The target is a START-like domain-containing protein from Bacteroidota: MSAYKKFTLEYGFKTTPRLLYTAISTPEGLSRWFADMVMTEEDDIFTFKWEDSEQKARLTRFKENEFVQFTWLDDERGERFIEMHIQNEPVSSEVALIITDHSEDIDLDFSQRIWDAQVKKLQRLFNA

The starting binder is an antibody Fv, numbered sequentially along each chain: VH: QVQLVQSGAEVKKPGASVKVSCKAFGYTFTYHAMHWVRQAPGQGLEWVGWILMADDYARYAQKFQGRVTMTRDTSISTAYMELSRLRSDDTAVYYCARNKNMQTGSILAYWGQGTMVTVSS VL: DIQMTQSPSSVSASVGDRVTIACQASQSISDRLNWYQQRPGKAPQLLIYKASTLQSGVPSRFSGSGSGTDFTLTINSLQPEDFATYYCQQAKEWPLTFGGGTKLEIK

Computed backbone of the complex, before any changes:
Amino acid sequence: MSAYKKFTLEYGFKTTPRLLYTAISTPEGLSRWFADMVMTEEDDIFTFKWEDSEQKARLTRFKENEFVQFTWLDDERGERFIEMHIQNEPVSSEVALIITDHSEDIDLDFSQRIWDAQVKKLQRLFNA
Amino acid sequence: QVQLVQSGAEVKKPGASVKVSCKAFGYTFTYHAMHWVRQAPGQGLEWVGWILMADDYARYAQKFQGRVTMTRDTSISTAYMELSRLRSDDTAVYYCARNKNMQTGSILAYWGQGTMVTVSS
Amino acid sequence: DIQMTQSPSSVSASVGDRVTIACQASQSISDRLNWYQQRPGKAPQLLIYKASTLQSGVPSRFSGSGSGTDFTLTINSLQPEDFATYYCQQAKEWPLTFGGGTKLEIK
């Protein structure tokens, strides 16, 4: 509705694009780090649950082993999404996960710190 | 269901300290923040500060800087606010309040019942 | 800090009336305004966020409008449970700040 600001974060992993894609694109994978429980409806509706809190998104865009985009269903304009993009590092065998999210300015520090905490869980799955 | 349960009323003398607790139920404690807001008798609401549960990063209103400390114990899902060098104008009900969701840290959607702190000689 | 000014400080009204409460910010906050209702002896409750979006469970007789510096809470067809104090709060920048409150009393 108002001025949400897009931001990106980058994280390194020692893994393959295929294994990382599984972790960011499946209910089973996402439930290991992103949310406490992840369920799907109608093939493309993801429900992310944290005990008594939940958020629903539509998987609006994806490409196997490259990226997923989840657009929040509670956003009236359909403009707020999170995107997780996998990029090979050209100089090393490491893979980058580039996260695109949206936040109001006041919430930017909050959102970045939450992502840092969540991604640490994901990095521990790969001993990165 | 989100529920925030605060510690009981406190009576303190000027110069003392008080530590109020806020125990959280029904959600993933470490994915959210806790705000503290106070209300003096017959007065409006005043933001004291907030603390992020994941990494204990805290921010305080300038008025309280140097006198307030916010902490949390993630093993028992409890947030704390400690206010030192109390004065009579610190007499108020102190509320804890949680942000609405993981995308919005500044909307106070869930509130504790409040803790009355009375500072008198 | 962004200062929030509410008017009126109190209003008397009857069940069934339409009431409008104003909130003004000392600088533009776009739509980053929240409204809270506080019944006597109770904790505040979130009523409206982002200026005009009703929190889940809030009756449709409540509405919010405004952007920039001038905001309005409107209650259509007052009910007995609406007699409370209402606070606006800006969420544009730290520190969060509240208006002084508007007490809605039964006539």
């Amino acid at each position: 509705m108002s001025a949400y600001k897009k931001f990106t974060l980058e994280y390194g992993f020692k893994t393959t694009p295929r294994l990382l894609y599984t972790a960011i694109s499946t209910p089973e994978g996402l439930s290991r780090w992103f949310a406490d429980m992840v369920m799907t409806e109608e093939d493309d509706i993801f429900t992310f649950k944290w005990e008594d809190s939940e958020q629903k998104a539509r998987l609006t865009r994806f490409k196997e082993n490259e990226f997923v985009q989840f657009t929040w269903l509670d956003d009236e304009r359909g403009e707020r999404f999170i995107e997780m993009h996998i990029q090979n590092e050209p100089v090393s065998s490491e893979v980058a996960l580039i996260i695109t999210d949206h936040s109001e300015d006041i919430d930017l520090d909050f959102s970045q710190r939450i992502w840092d905490a969540q991604v640490k869980k994901l990095q521990r799955l790969f001993n990165a | 269901q989100v529920q925030l349960v605060q510690s009981g009323a406190e009576v303190k003398k000027p110069g003392a300290s008080v530590k109020v607790s806020c125990k959280a139920f029904g959600y993933t404690f470490t994915y959210h923040a806790m705000h503290w807001v106070r209300q003096a008798p017959g007065q409006g609401l005043e933001w004291v500060g907030w603390i992020l549960m994941a990494d204990d990063y805290a921010r305080y209103a300038q008025k309280f800087q140097g006198r307030v400390t916010m902490t949390r114990d993630t093993s028992i899902s409890t947030a704390y606010m400690e206010l030192s060098r109390l004065r009579s104008d610190d007499t108020a009900v102190y509320y804890c309040a949680r942000n609405k969701n993981m995308q919005t840290g500044s909307i106070l959607a869930y509130w504790g019942q409040g803790t009355m702190v009375t500072v008198s000689s | 800090d962004i200062q929030m000014t509410q008017s009126p400080s109190s209003v008397s009204a009857s069940v069934g009336d339409r009431v409008t409460i104003a909130c003004q910010a000392s600088q533009s906050i776009s739509d980053r305004l929240n409204w809270y209702q506080q019944r006597p002896g109770k904790a505040p409750q979130l009523l409206i966020y982002k200026a005009s979006t009703l929190q889940s469970g809030v009756p449709s007789r409540f509405s919010g409008s405004g952007s920039g510096t001038d905001f309005t809470l409107t209650i259509n067809s007052l009910q007995p449970e609406d007699f409370a104090t209402y606070y606006c709060q800006q969420a544009k920048e730290w520190p969060l700040t509240f208006g002084g409150g508007t007490k809605l009393e039964i006539k």

The target's site includes a helix bearing F110, R113 and I114, strand residue W50, and acidic loop residues E51, D52, E104 and D107. Nothing here is measured: every structure and outcome is a prediction.

## Step 1: CDR-H1 and CDR-H2

Problem: True or false: heavy-chain Y31→H with L52→D weakens predicted binding?

Solution: True, so the starting design remains the current lead. Histidine keeps tyrosine's hydrogen bond to target K121 but loses its packing against target W50 and Q118. Aspartate gains a salt bridge to target R113 but gives up leucine's contact with target F110. Lost packing may outweigh the new charge pair.

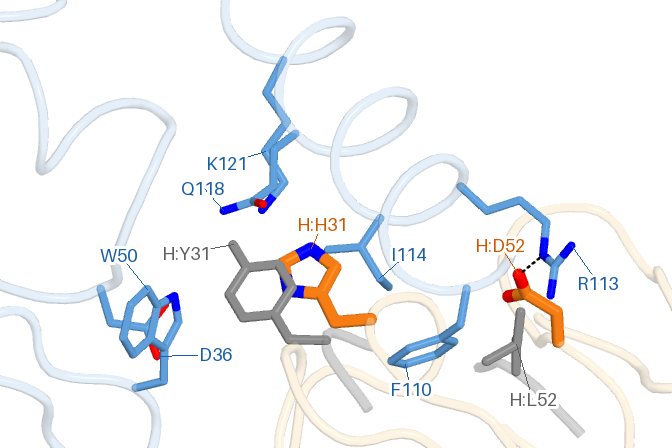
Heavy-chain Y31→H and L52→D (old side chains gray, new orange) with target W50, F110, R113 and K121 (blue). Here and below, any dashes link polar atoms that lie close in one sampled model; the discussion ignores those that don't recur across predictions.

## Step 2: Heavy-chain 32

Problem: With heavy-chain H32→F, would the binder hold on more firmly?

Solution: No, the predicted grip is similar, and histidine stays. Either ring only grazes the target.

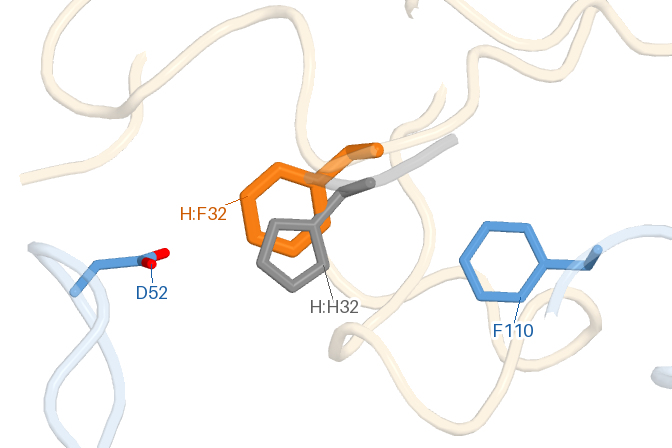
Heavy-chain H32→F with target D52 and F110.

## Step 3: Heavy-chain 99

Problem: Is heavy-chain N99→Q an improvement on the current lead?

Solution: No, it is a large predicted setback and is dropped. Both amides rest against target F110, but heavy-chain Y31 loses its contacts with target W50, Q118 and K121. The extra methylene may push the neighboring loop out of place.

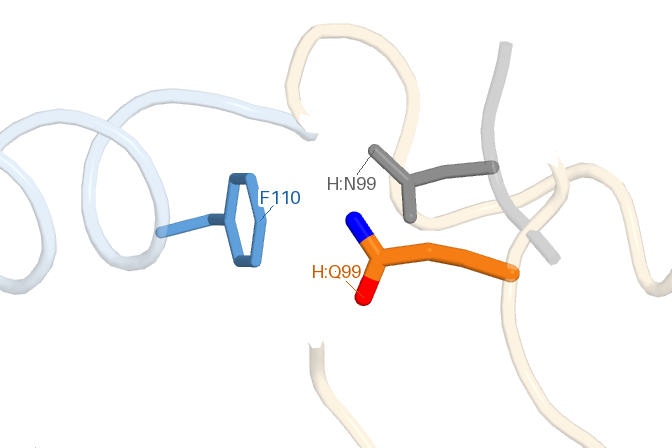
Heavy-chain N99→Q with target F110.

## Step 4: Heavy-chain 26

Problem: Is heavy-chain G26→A positive, negative or null for predicted affinity?

Solution: Most likely positive, and it becomes the current lead. Glycine brushes target E51, while alanine makes no lasting contact. Heavy-chain Y31 shifts from target W50 and Q118 to E51. The contacts offer no clear explanation, though alanine may stiffen the loop.

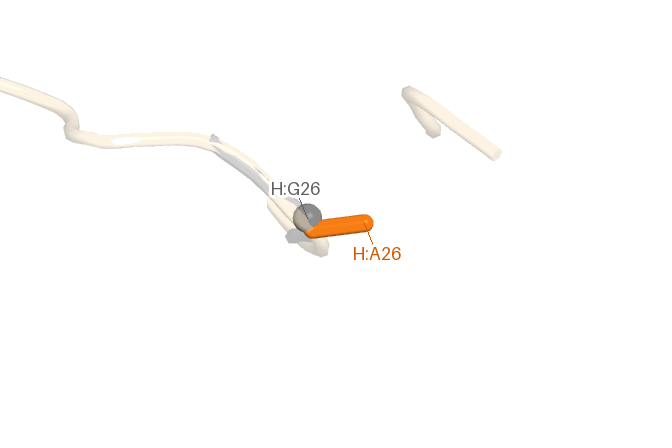
Heavy-chain G26→A, with the old binder overlaid on the new pose and no target residue close enough to show.

## Step 5: Heavy-chain 105

Problem: What does heavy-chain G105→K do to binding?

Solution: It impairs predicted binding and is discarded. Lysine lies against target D107 and F110 without forming a salt bridge, and glycine's backbone hydrogen bond to D107 disappears. A long side chain probably fits poorly here.

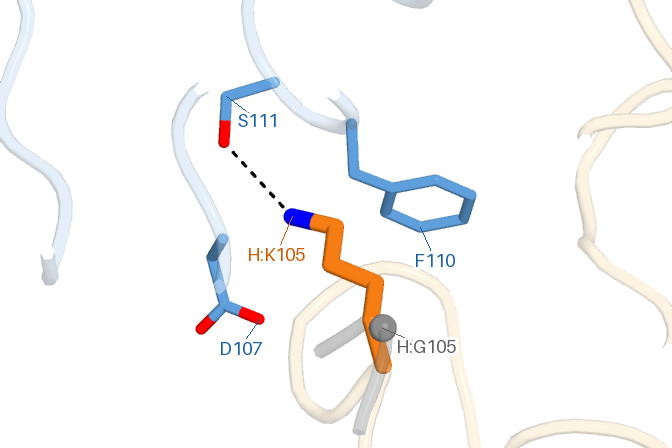
Heavy-chain G105→K with target D107 and F110.

## Step 6: Heavy-chain 106

Problem: True or false: the heavy-chain S106→N variant binds less tightly than the current lead?

Solution: False; predicted binding is roughly equal, and serine stays. Both residues touch target I106. Asparagine adds a hydrogen bond to target D107 as heavy-chain G105 loses one, plausibly an even trade.

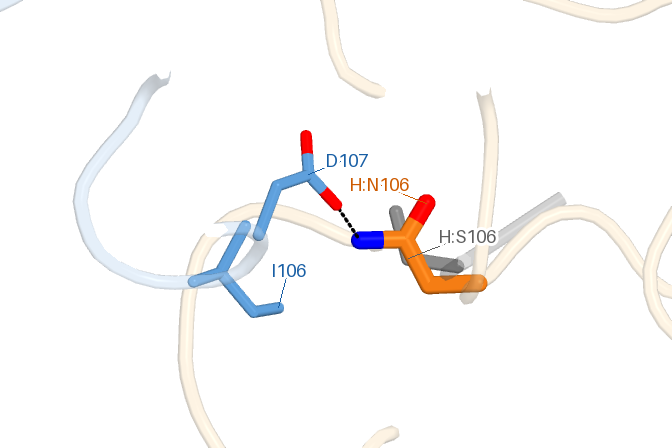
Heavy-chain S106→N with target I106 and D107.

## Step 7: CDR-H2 and CDR-H3

Problem: True or false: heavy-chain R59→I with S106→M makes a weaker binder?

Solution: True in the prediction, so neither is kept. Isoleucine forfeits arginine's salt bridge to target D109. Methionine meets target I106 as serine does, but light-chain W94 loses its hydrogen bond to that residue's backbone. Either change could be responsible.

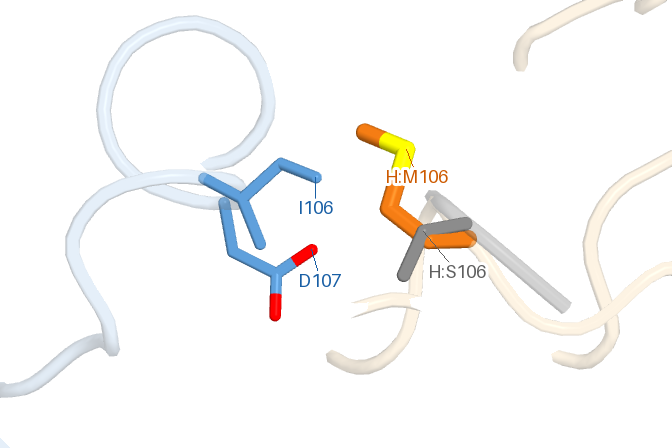
Heavy-chain S106→M with target I106 and D107.

## Step 8: CDR-H3 and CDR-L1

Problem: Would heavy-chain Y110→F with light-chain R32→D give a firmer hold?

Solution: No, the modelled hold is much the same, and neither is kept. Phenylalanine lacks the hydroxyl that bonds to target D52, and aspartate replaces a salt bridge to target E104 with a like charge. Light-chain K50 pairs with target E104 instead, perhaps compensating.

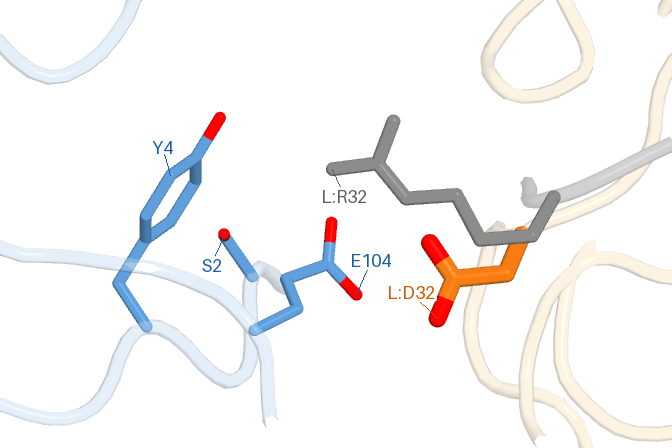
Light-chain R32→D with target Y4 and E104.

## Step 9: CDR-H3 and CDR-L3

Problem: Does heavy-chain G105→S with light-chain W94→Y improve on the current lead?

Solution: Yes, predicted binding improves, and both carry forward. Serine keeps the backbone hydrogen bond to target D107, adds another through its hydroxyl, and nestles against target F110. Tyrosine retains tryptophan's packing against target I106 but not its hydrogen bond. Serine's contacts look helpful, although neither change is tested alone.

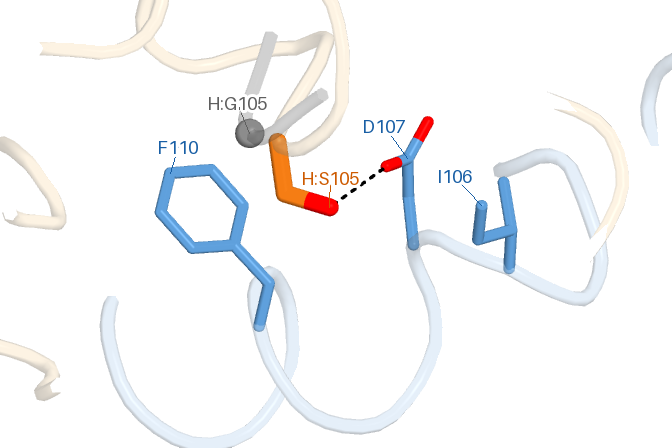
Heavy-chain G105→S with target I106, D107 and F110.

## Step 10: Heavy-chain 31 and 106

Problem: Does heavy-chain Y31→F with S106→V rate as positive, negative or null for predicted affinity?

Solution: Most likely null, so the current lead stands. Phenylalanine trades contact with target W50 and a hydrogen bond to target K121 for packing along the target helix at I114, A117 and Q118. Valine engages target I106 more than serine does, with no net benefit for the pair.

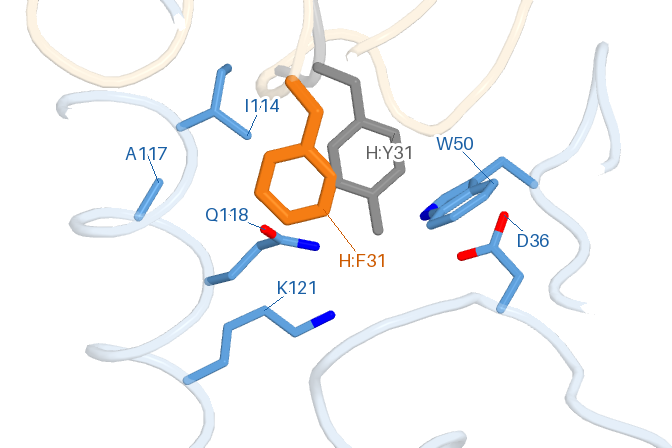
Heavy-chain Y31→F with target W50, I114, A117, Q118 and K121.

## Step 11: Heavy-chain 50 and 105

Problem: How do heavy-chain W50→F and S105→T together affect binding?

Solution: They weaken it in the model, and both are dropped. Threonine preserves serine's contacts with target D107 and F110. Phenylalanine, smaller than tryptophan, loses contact with target F110, as does heavy-chain A33. Poorer coverage of that hydrophobic ring is a plausible cause.

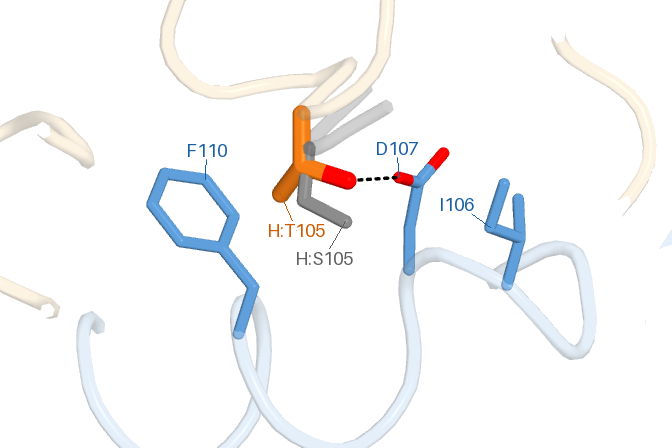
Heavy-chain S105→T with target D107 and F110.

## Step 12: Light-chain 91 and 92

Problem: True or false: light-chain A91→F with K92→Y binds less tightly than the current lead?

Solution: False; computed binding is comparable, and neither is kept. Both positions only skim target I106 before and after, so the added rings seem to find little to grip.

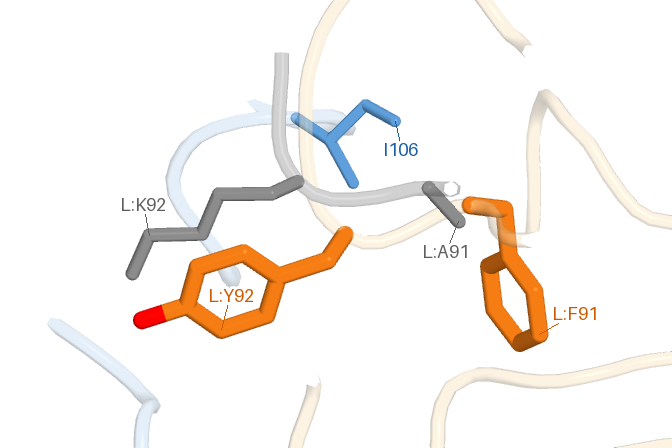
Light-chain A91→F and K92→Y with target I106.

## Step 13: Heavy-chain 29

Problem: True or false: heavy-chain F29→S weakens the binder?

Solution: False, it is predicted to bind more strongly and becomes the current lead. Phenylalanine has no stable target contact, whereas serine's backbone hydrogen-bonds to target E51. Heavy-chain T28 also gains a bond to that glutamate, while heavy-chain Y27 loses one. Removing the ring may let the loop settle differently.

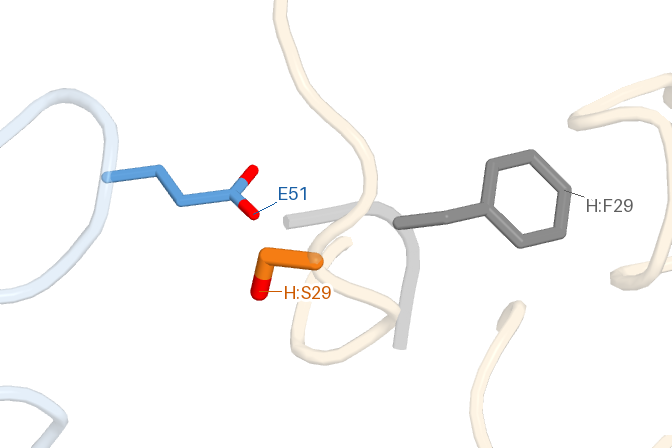
Heavy-chain F29→S with target E51.

## Step 14: Heavy-chain 103 and 104

Problem: Would the binder grip more firmly with heavy-chain Q103→E and T104→K?

Solution: Yes, according to the prediction, and both carry forward. Glutamate exchanges glutamine's contacts with target Q55 for packing against target S53. Where threonine hardly reaches the target, lysine hydrogen-bonds to target Y4 and forms a salt bridge with target E104. Heavy-chain K100 and N101 also gain contacts with target D52. Together these may outweigh some lost packing around target F110.

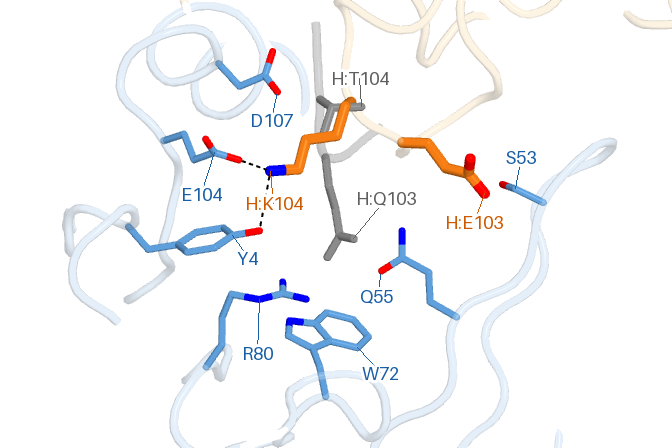
Heavy-chain Q103→E and T104→K with target Y4, S53, Q55 and E104.

## Step 15: Heavy-chain 32 and 102

Problem: Is heavy-chain H32→Y with M102→T an improvement?

Solution: No, predicted binding falls, and both are discarded. Tyrosine, like histidine, scarcely meets the target. Methionine spans target W50, I114 and Q118 and makes a backbone hydrogen bond to target Q55; threonine keeps only the W50 contact. The short, branched side chain probably cannot fill that space.

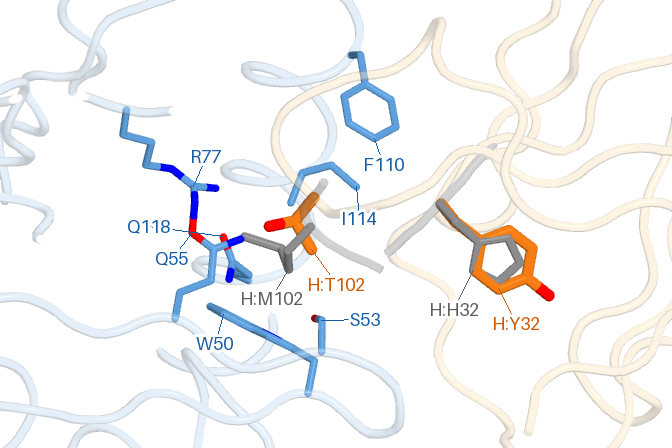
Heavy-chain H32→Y and M102→T with target W50, Q55, I114 and Q118.

## Step 16: Heavy-chain 106 and light-chain 32

Problem: Is heavy-chain S106→G with light-chain R32→L positive, negative or null for predicted affinity?

Solution: Probably null, and neither is kept. Glycine gives up only a glancing contact with target I106. Leucine still leans on target E104 without arginine's salt bridge, suggesting that this bridge is dispensable.

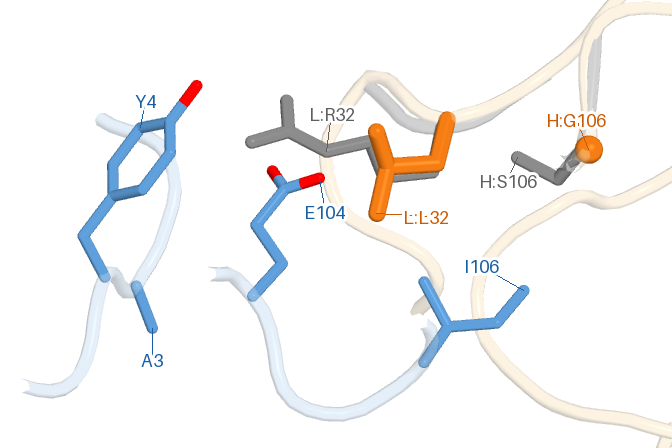
Heavy-chain S106→G and light-chain R32→L with target E104 and I106.

## What this target wants

The best design combines heavy-chain G26→A, F29→S, Q103→E, T104→K and G105→S with light-chain W94→Y. Its interface is confidently modelled, and it is predicted to bind far better than the start.

Its sequence is: VH: QVQLVQSGAEVKKPGASVKVSCKAFAYTSTYHAMHWVRQAPGQGLEWVGWILMADDYARYAQKFQGRVTMTRDTSISTAYMELSRLRSDDTAVYYCARNKNMEKSSILAYWGQGTMVTVSS VL: DIQMTQSPSSVSASVGDRVTIACQASQSISDRLNWYQQRPGKAPQLLIYKASTLQSGVPSRFSGSGSGTDFTLTINSLQPEDFATYYCQQAKEYPLTFGGGTKLEIK

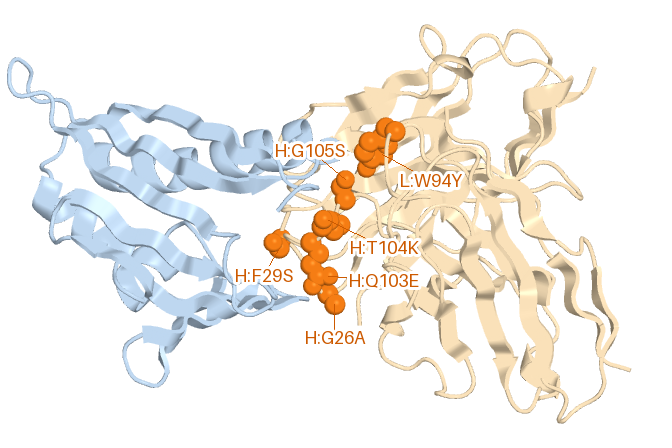
The final complex, with the target pale blue, the binder pale orange and changed side chains as orange spheres.

Along the target helix, the predictions favor generous nonpolar packing: heavy-chain L52 against target F110, and a long M102 with an aromatic Y31, both heavy-chain, between target W50 and I114. Heavy-chain D55 and Y57 engage target R113 nearby.

At the acidic loops, they favor hydrogen-bond donors and well-placed positive charge. Heavy-chain T28 and S29 meet target E51; heavy-chain R98 and N101 meet target D52; heavy-chain K104 reaches target E104; and the small heavy-chain S105 bonds to target D107.

The predictions disfavor glutamine at heavy-chain 99 most sharply, and also lysine at heavy-chain 105. Paired changes suggest caution about shrinking heavy-chain W50 or M102, or making heavy-chain L52 acidic. Larger rings at heavy-chain 32 or light-chain 91 and 92 show no predicted benefit.